The target is the minor capsid protein from Enterococcus.

Target sequence: MLIQKPPKETLIEEFDYREFLGEGDYNKPRYGESIKVKSVRIDRTPKYTFGSQGKQILFNATVFCYVGLTTPLPEFKEQDMLIFDGREHTVVSAAVFKEPYVDQIYSYEIGVI

Starting nanobody, numbered sequentially from its first residue: EVQLVESGGGLVQAGGSLRLSCAASGFDLENQRVTWYRQAPGKEREWVAAIGGDFFTYYADSVKGRFTISRDNSKNTVYLQMNSLKPEDTAVYYCNVRDLDPGRRSGEYWGQGTQVTVSS

Backbone model:
């Protein structure tokens, strides 16, 4: 039994995505071609952690993608690039959440800096 | 230990109001997206409303204008104010958090649910 996803009308945001392809000469990062990912939600509230040097940024934003609504849906991984709000964001965490009763992906949550 | 506990359900006549609470223990709800779902017997679990860490709120069309989700970070609690209740709102209501925190394993948390019954 599947659970409902948010109404598509609540997923009004988008971003450009480029896959990290490794480092080239002088440790310069290389990226794939840009693709536009549509029907997402972006929460721009920074998340923090507390370390030995005080409060530190964990994520500048969190991006929510839903299987069957977000399109296209790349396989997100650390060091991939998301472009929104006129700037580049680096993926630092990509979590997969599954349906509770079937072995299917429900959503991805992507933490960026 | 991480827990979500829903409360505030009950029996109410059509047109009435209830306020549900989703209280967290073992982690902070601050900056977490909290989602309310509901499930009537024999039906899929329905998405109802959500509130982000940025306090933006989102509603299913079936509840828009009647339900209000809110957050009180000082009490580590999210609320669902339900007004103008209808018999079709009868369900078990669940709150959900999908926690993306590297200091803890990323996890998904559900409460046990609270029953709302709206009589005609």
């Amino acid at each position: 039994m599947l659970i409902q996803k948010p109404p598509k009308e609540t997923l009004i945001e988008e971003f450009d995505y480029r896959e990290f392809l490794g480092e080239g000469d002088y440790n310069k990062p290389r990226y794939g071609e840009s693709i536009k990912v549509k029907s997402v939600r972006i929460d721009r509230t920074p998340k923090y952690t507390f370390g030995s040097q005080g409060k530190q940024i964990l994520f500048n934003a969190t991006v929510f993608c839903y299987v069957g609504l977000t399109t296209p849906l790349p396989e997100f991984k650390e060091q991939d690039m998301l472009i929104f709000d006129g700037r580049e964001h680096t993926v630092v965490s990509a979590a997969v959440f599954k349906e509770p009763y079937v072995d299917q992906i429900y959503s991805y949550e992507i933490g960026v800096i | 230990e991480v827990q979500l506990v829903e409360s505030g359900g009950g029996l109410v006549q059509a047109g009435g109001s209830l306020r549900l609470s989703c209280a967290a223990s073992g982690f902070d709800l601050e900056n977490q997206r909290v989602t309310w779902y509901r499930q009537a017997p024999g039906k899929e679990r329905e998405w109802v409303a959500a509130i982000g860490g940025d306090f933006f709120t989102y509603y299913a069309d079936s509840v828009k204008g009647r339900f209000t989700i809110s957050r009180d970070n000082s009490k580590n609690t999210v609320y669902l104010q339900m007004n103008s209740l209808k018999p079709e709102d009868t369900a078990v209501y669940y709150c959900n958090v999908r926690d993306l925190d590297p200091g803890r394993r990323s996890g998904e948390y559900w409460g046990q649910g609270t029953q709302v019954t709206v009589s005609s």

The structures described here, and the verdicts on whether each change raised, lowered or preserved binding, all came from computation, not from measurement.

## Round 1: positions 53, 54 and 58

Versus the incumbent, the starting design, G to A at position 53, D to S at position 54 and Y to D at position 58 were together predicted to bind far worse. All three sit in CDR2. D54 had formed a salt bridge with target R41 and a backbone hydrogen bond to T45, while G53's backbone bonded to D43 and Y58 reached T10 and R41. The variant gave no dependable pose, so its new contacts can't be read. One likely factor is that serine has no charge to pair with R41. The incumbent stayed.

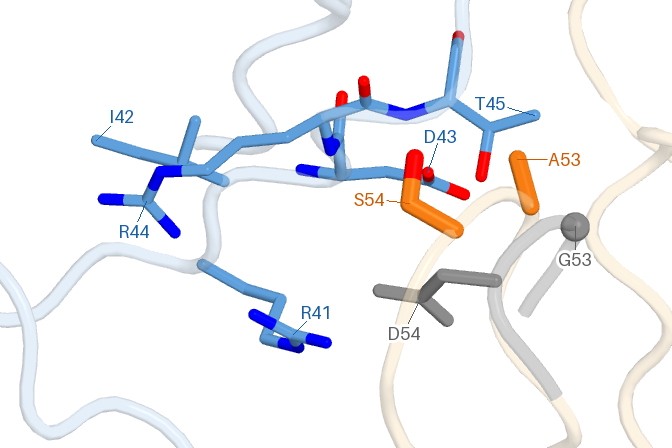
Close-up of D54S and G53A laid onto the earlier design's pose, with the old side chains in gray, the new ones in orange and target residues R41 to T45 in blue. In every panel, a dashed line is a polar contact in that particular model; the description keeps to bonds found in a majority of the models.

## Round 2: positions 56, 58 and 59

Introducing F to M at position 56, Y to A at position 58 and Y to F at position 59 was predicted to lower binding greatly. These are CDR2 residues too. F56 had only grazed target R41 and Y59 only grazed P7, so Y58, which packed on T10 and R41 and hydrogen-bonded to R41, had the most to lose. Alanine can't make that side-chain bond. Still, the model settled on no reliable pose, and the old contacts alone don't explain so large a drop. The incumbent was kept.

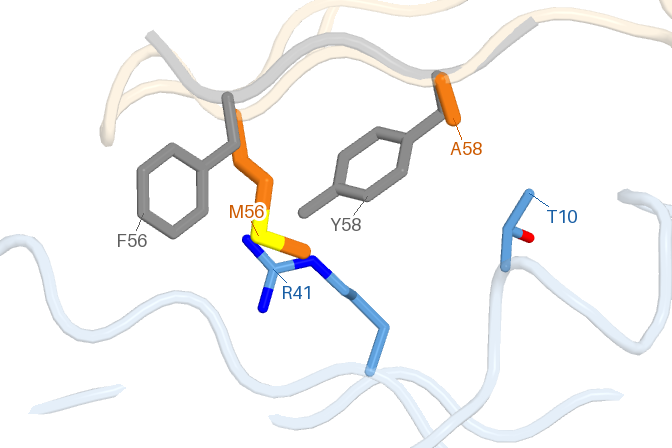
Close-up of Y58A and F56M laid onto the earlier design's pose, with target residues T10 and R41.

## Round 3: positions 31, 52 and 54

Next to the incumbent, the variant with N to Q at position 31, G to F at position 52 and D to E at position 54 was predicted to bind the target far worse. N31, in CDR1, had packed on target T45. G52, in CDR2, had lain close to D43 with little real contact, and D54 held its salt bridge to R41. Glutamate keeps the negative charge but is longer, and phenylalanine is far bulkier than glycine. That added size may have disturbed the fit, though no trustworthy pose emerged to show how. The incumbent carried on.

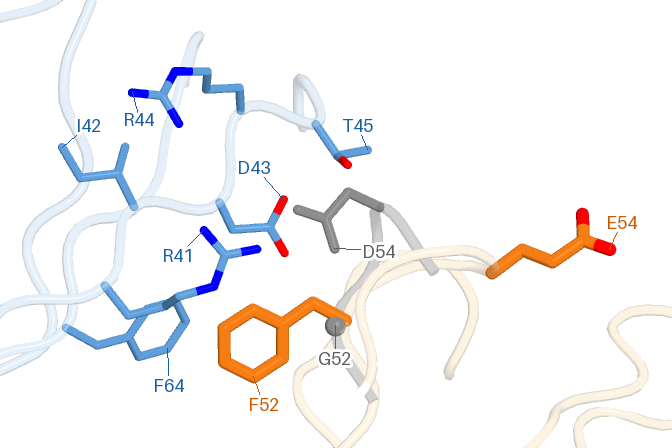
Close-up of D54E and G52F laid onto the earlier design's pose, with target residues R41 to T45 and F64.

## Round 4: positions 56, 58 and 100

For the variant with F to Y at position 56, Y to S at position 58 and L to Y at position 100, the predicted binding affinity improved. In CDR2, Y56 now packed on target R41, which F56 had barely met. S58 kept its contact with T10 but gave up those with R41. In CDR3, L100 had packed on F59, A95 and E109, whereas Y100 packed on F59 and S93. The fuller contact between Y56 and R41 may have helped, but the three substitutions came together and can't be credited separately. This variant became the incumbent.

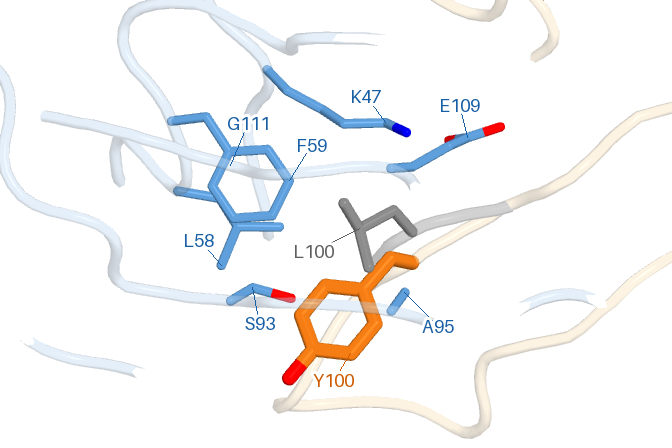
Close-up of L100Y, with target residues K47, L58, F59, S93, A95, E109 and G111.

## Round 5: positions 33, 100 and 101

Versus the incumbent, R to S at position 33, Y to N at position 100 and D to A at position 101 were predicted to bind far worse. In CDR1, R33 had packed on target F64 despite lying near the like-charged R41. In CDR3, Y100 covered F59 and S93, and D101 hydrogen-bonded to T49. All three replacements are smaller, so lost coverage is a plausible cause, but the pose was too uncertain to confirm it. The incumbent stood.

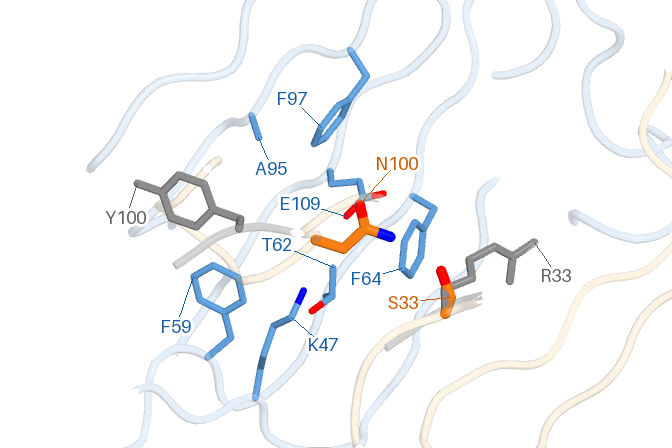
Close-up of Y100N and R33S laid onto the earlier design's pose, with target residues K47, F59, T62, F64, A95, F97 and E109.

## Round 6: positions 52, 100 and 107

Introducing G to S at position 52, Y to L at position 100 and G to E at position 107 was predicted to lower binding. Here the pose was readable. S52 gained a hydrogen bond to target R41. L100 packed on F59, S93, A95, E109 and I110, and its backbone bonded to K47. E107, like G107 before it, hardly met F97. R98 also touched E109, and P102 touched F59, while binder Q32 lost its hydrogen bond to K47. With more contacts gained than lost, the contacts don't explain the decline. The incumbent remained.

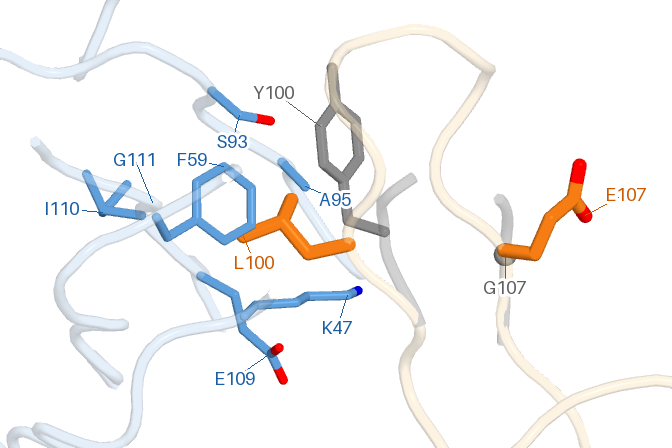
Close-up of Y100L and G107E, with target residues K47, F59, S93, A95, E109, I110 and G111.

## Round 7: positions 28, 52 and 98

Next to the incumbent, the variant with D to Y at position 28, G to N at position 52 and R to S at position 98 was predicted to bind the target far worse. D28, in CDR1, had no steady contact with the target, and G52 had little. R98, in CDR3, had packed on target F97 and Y106, two aromatic residues. Serine is probably too short to cover them as arginine did, though the model offered no firm pose to check. The incumbent was unchanged.

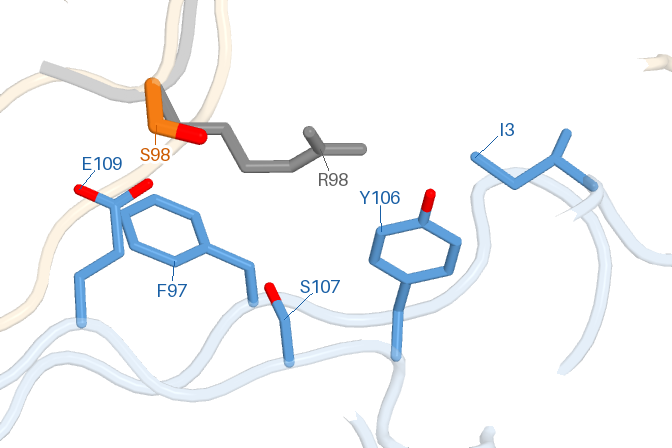
Close-up of R98S laid onto the earlier design's pose, with target residues I3, F97, Y106, S107 and E109.

## Round 8: positions 31, 53 and 100

For the variant with N to M at position 31, G to K at position 53 and Y to M at position 100, the predicted binding affinity declined steeply. N31 had packed on target T45, G53's backbone had bonded to D43, and Y100 had packed on F59 and S93. Lysine might be expected to suit the acidic D43, but it also puts a long side chain where glycine had none, and that bulk may have been costly. No dependable pose was found, and the incumbent held its place.

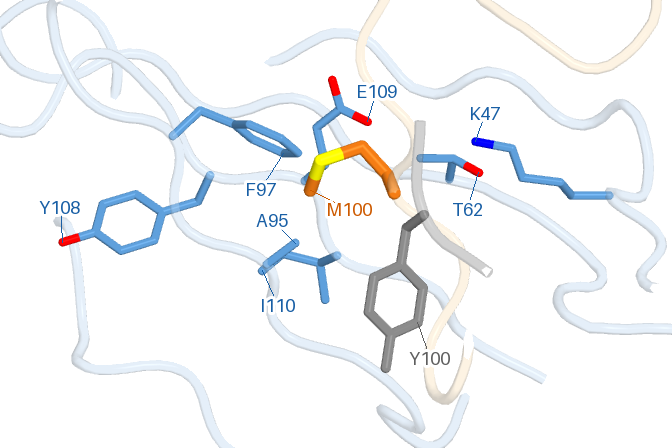
Close-up of Y100M laid onto the earlier design's pose, with target residues K47, T62, A95, F97, Y108, E109 and I110.

## Round 9: positions 33, 53 and 99

Versus the incumbent, R to T at position 33, G to L at position 53 and D to I at position 99 were predicted to bind far worse. R33 had packed on target F64, G53's backbone had bonded to D43, and D99, in CDR3, had formed a salt bridge with K47, which isoleucine cannot do. Threonine is also much shorter than arginine and may have left F64 exposed. The pose was unreliable, so the three effects can't be separated. The incumbent went forward.

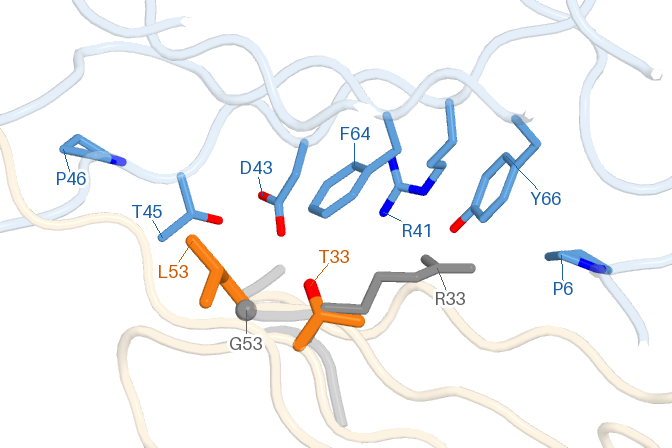
Close-up of G53L and R33T laid onto the earlier design's pose, with target residues P6, R41, D43, T45, P46, F64 and Y66.

## Round 10: positions 33, 98 and 103

Introducing R to L at position 33, R to L at position 98 and G to T at position 103 was predicted to lower binding greatly. The binder took up a different pose. L33 packed on target P6 and R41 instead of F64, and L98 packed on K5 and P6 instead of F97 and Y106. Position 103, in CDR3, had no steady contact before or after. Swapping two charged side chains for greasy ones may have favored the new placement. The incumbent was retained.

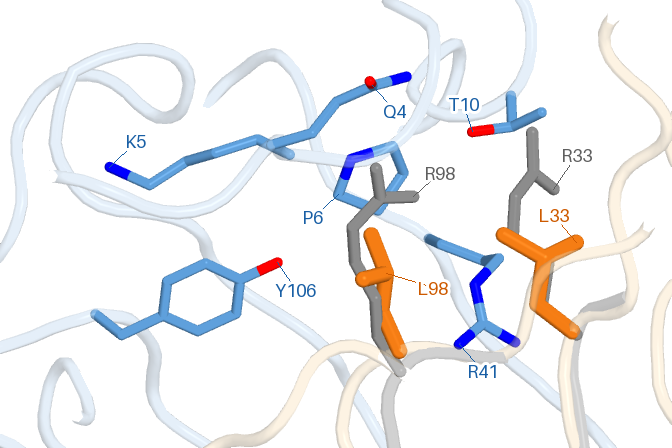
Close-up of R98L and R33L, with the old binder laid onto the new pose and target residues Q4, K5, P6, T10, R41 and Y106.

## Round 11: positions 33, 54 and 101

Next to the incumbent, the variant with R to L at position 33, D to T at position 54 and D to E at position 101 was predicted to bind the target far worse. R33 had met target F64, D54 had paired with R41, and D101 had hydrogen-bonded to T49. Threonine is neutral, so the salt bridge to R41 could not survive, which probably contributed. No solid pose was available, and the incumbent stayed in place.

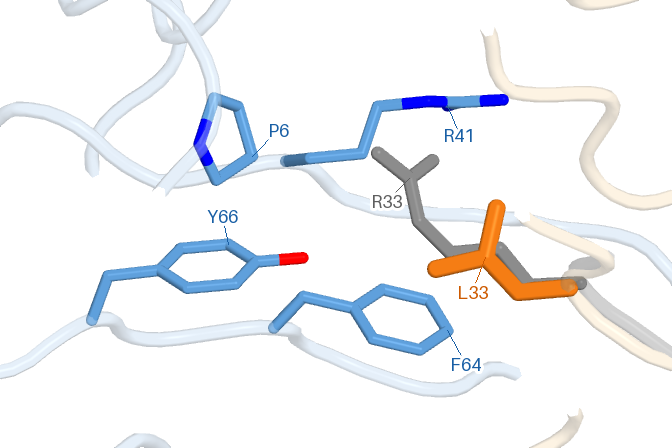
Close-up of R33L laid onto the earlier design's pose, with target residues P6, R41, F64 and Y66.

## Round 12: positions 56, 58 and 108

For the variant with Y to M at position 56, S to G at position 58 and E to D at position 108, the predicted binding affinity held roughly steady. M56 still packed on target R41. G58 only brushed T10, where S58 had packed, and D108, in CDR3, only skimmed F97 and K98, where E108 had packed on F97. Methionine is long enough to cover R41 without an aromatic ring, which may be why little changed. With no gain, the incumbent was kept.

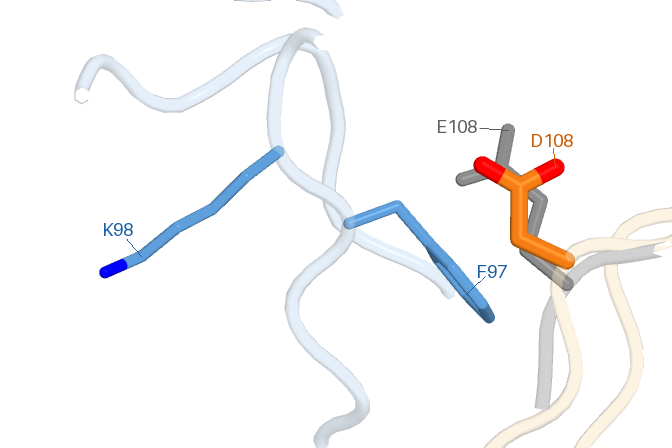
Close-up of E108D, with target residues F97 and K98.

## Round 13: positions 31, 56 and 100

Versus the incumbent, N to I at position 31, Y to S at position 56 and Y to L at position 100 were predicted to bind far worse. N31 had packed on target T45, Y56 on R41, and Y100 on F59 and S93. Serine is probably too small to cover R41 as tyrosine had. The model gave no pose worth reading, so the share of each substitution is unknown. The incumbent continued.

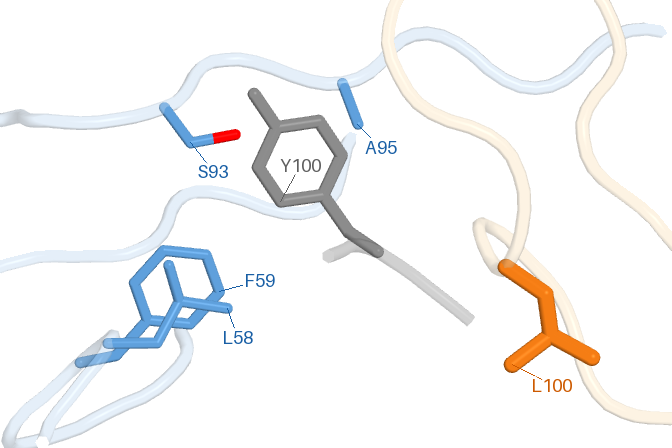
Close-up of Y100L laid onto the earlier design's pose, with target residues L58, F59, S93 and A95.

## Round 14: positions 54, 100 and 101

Introducing D to E at position 54, Y to R at position 100 and D to H at position 101 was predicted to lower binding greatly. D54 had bridged to target R41, Y100 had packed on F59 and S93, and D101 had hydrogen-bonded to T49. Glutamate carries the same charge as aspartate, so charge alone may not be enough at position 54; length may matter too. Without a dependable pose this is tentative. The incumbent survived.

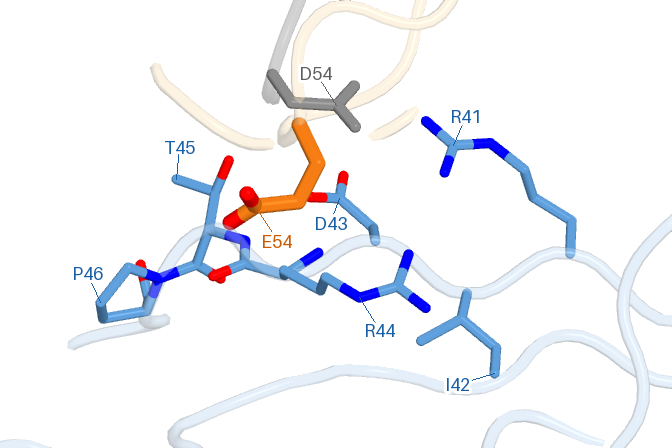
Close-up of D54E laid onto the earlier design's pose, with target residues R41 to P46.

## Round 15: positions 100, 103 and 108

Next to the incumbent, the variant with Y to S at position 100, G to R at position 103 and E to A at position 108 was predicted to bind the target better. S100 traded Y100's packing on target F59 and S93 for a backbone hydrogen bond to S93, a hydrogen bond to E109 and packing on F97 and E109. R103 packed on and hydrogen-bonded to T49, which G103 had not touched. A108 barely met F97. Elsewhere, R33 gained a hydrogen bond to Y66, while D99 lost its salt bridge with K47. The new polar contacts may outweigh that loss, though no single substitution can be credited. This variant became the incumbent.

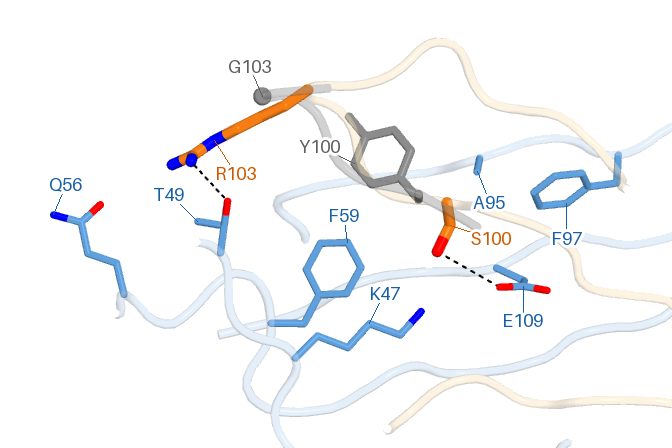
Close-up of Y100S and G103R, with target residues K47, T49, Q56, F59, A95, F97 and E109.

## Round 16: positions 32, 54 and 107

For the variant with Q to Y at position 32, D to Y at position 54 and G to W at position 107, the predicted binding affinity declined steeply. Q32, in CDR1, had hydrogen-bonded to target K47, D54 had bridged to R41, and G107 had scarcely met F97. Tyrosine is bulkier than aspartate and normally uncharged, so the loss of the R41 salt bridge is a likely factor. The pose was not reliable, and the incumbent remained.

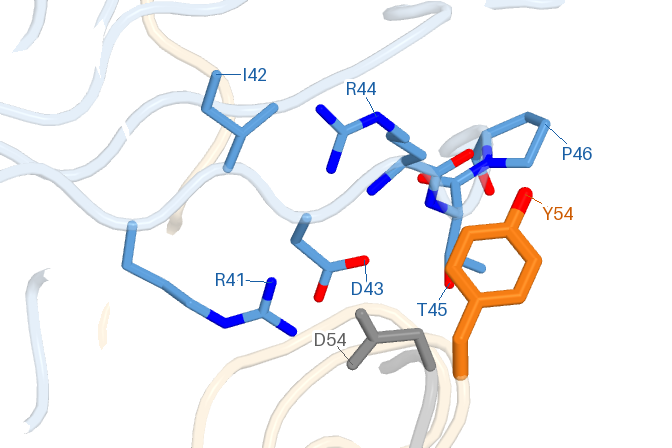
Close-up of D54Y laid onto the earlier design's pose, with target residues R41 to P46.

## Round 17: positions 31, 54 and 100

Versus the incumbent, N to D at position 31, D to H at position 54 and S to G at position 100 were predicted to bind far worse. N31 had packed on target T45, D54 had bridged to R41, and S100 had bonded to S93 and E109. Histidine lacks aspartate's negative charge, which probably cost the pairing with R41. Glycine has no side chain to offer E109 either. No firm pose came out, and the incumbent was not replaced.

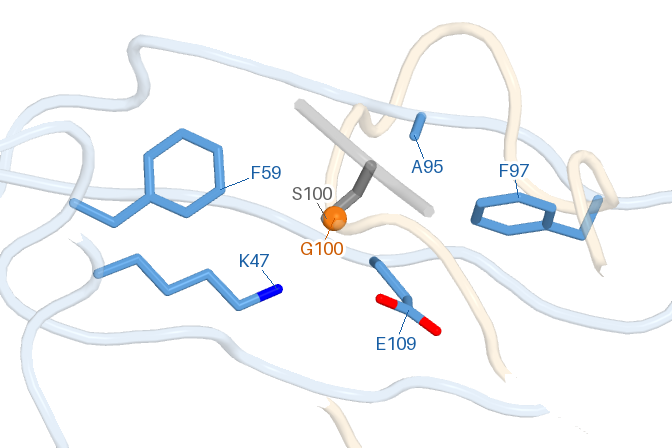
Close-up of S100G laid onto the earlier design's pose, with target residues K47, F59, A95, F97 and E109.

## The final design

The best design overall was the round 15 variant, predicted to bind far better than the starting nanobody. It carries Y56, S58, S100, R103 and A108.

Final sequence: EVQLVESGGGLVQAGGSLRLSCAASGFDLENQRVTWYRQAPGKEREWVAAIGGDFYTSYADSVKGRFTISRDNSKNTVYLQMNSLKPEDTAVYYCNVRDSDPRRRSGAYWGQGTQVTVSS

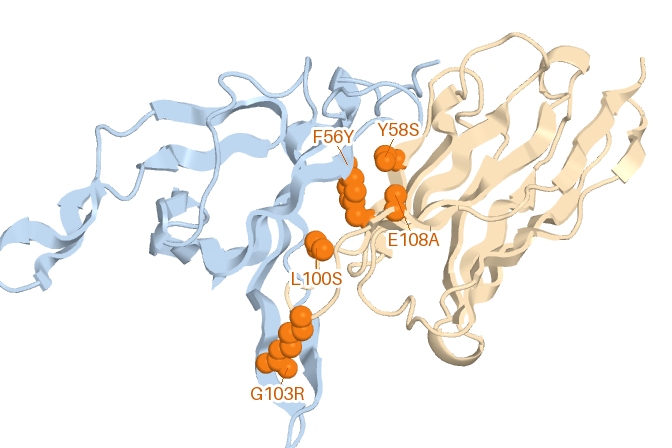
The whole final complex, with the target in pale blue, the binder in pale orange and the side chains that differ from the start as orange spheres.

## What this target wants from a binder

The predictions favor keeping aspartate at position 54, facing target R41. Serine, threonine, glutamate, tyrosine and histidine all appeared in much weaker variants, though always alongside other substitutions. The same caution applies to the glycine at 53, where every added side chain coincided with a large loss, and to N31, which meets T45.

Arginines at 33 and 98 look worth keeping for their contacts with F64 and with F97 and Y106. Shorter or greasy replacements did badly in company. Position 56 seems to want a side chain large enough to cover R41: tyrosine served well, and methionine was tolerated in one setting. Position 58 appears more forgiving, since serine and glycine both featured in good designs.

In CDR3, the predictions favor a small polar serine at 100, near S93 and E109, and an arginine at 103 reaching T49. Both arrived together, so their separate value is unproven. Glycine at 100 looks best avoided. The framework contacts, notably W47 against Q4 to P7, were never varied, so leaving them alone is the cautious choice.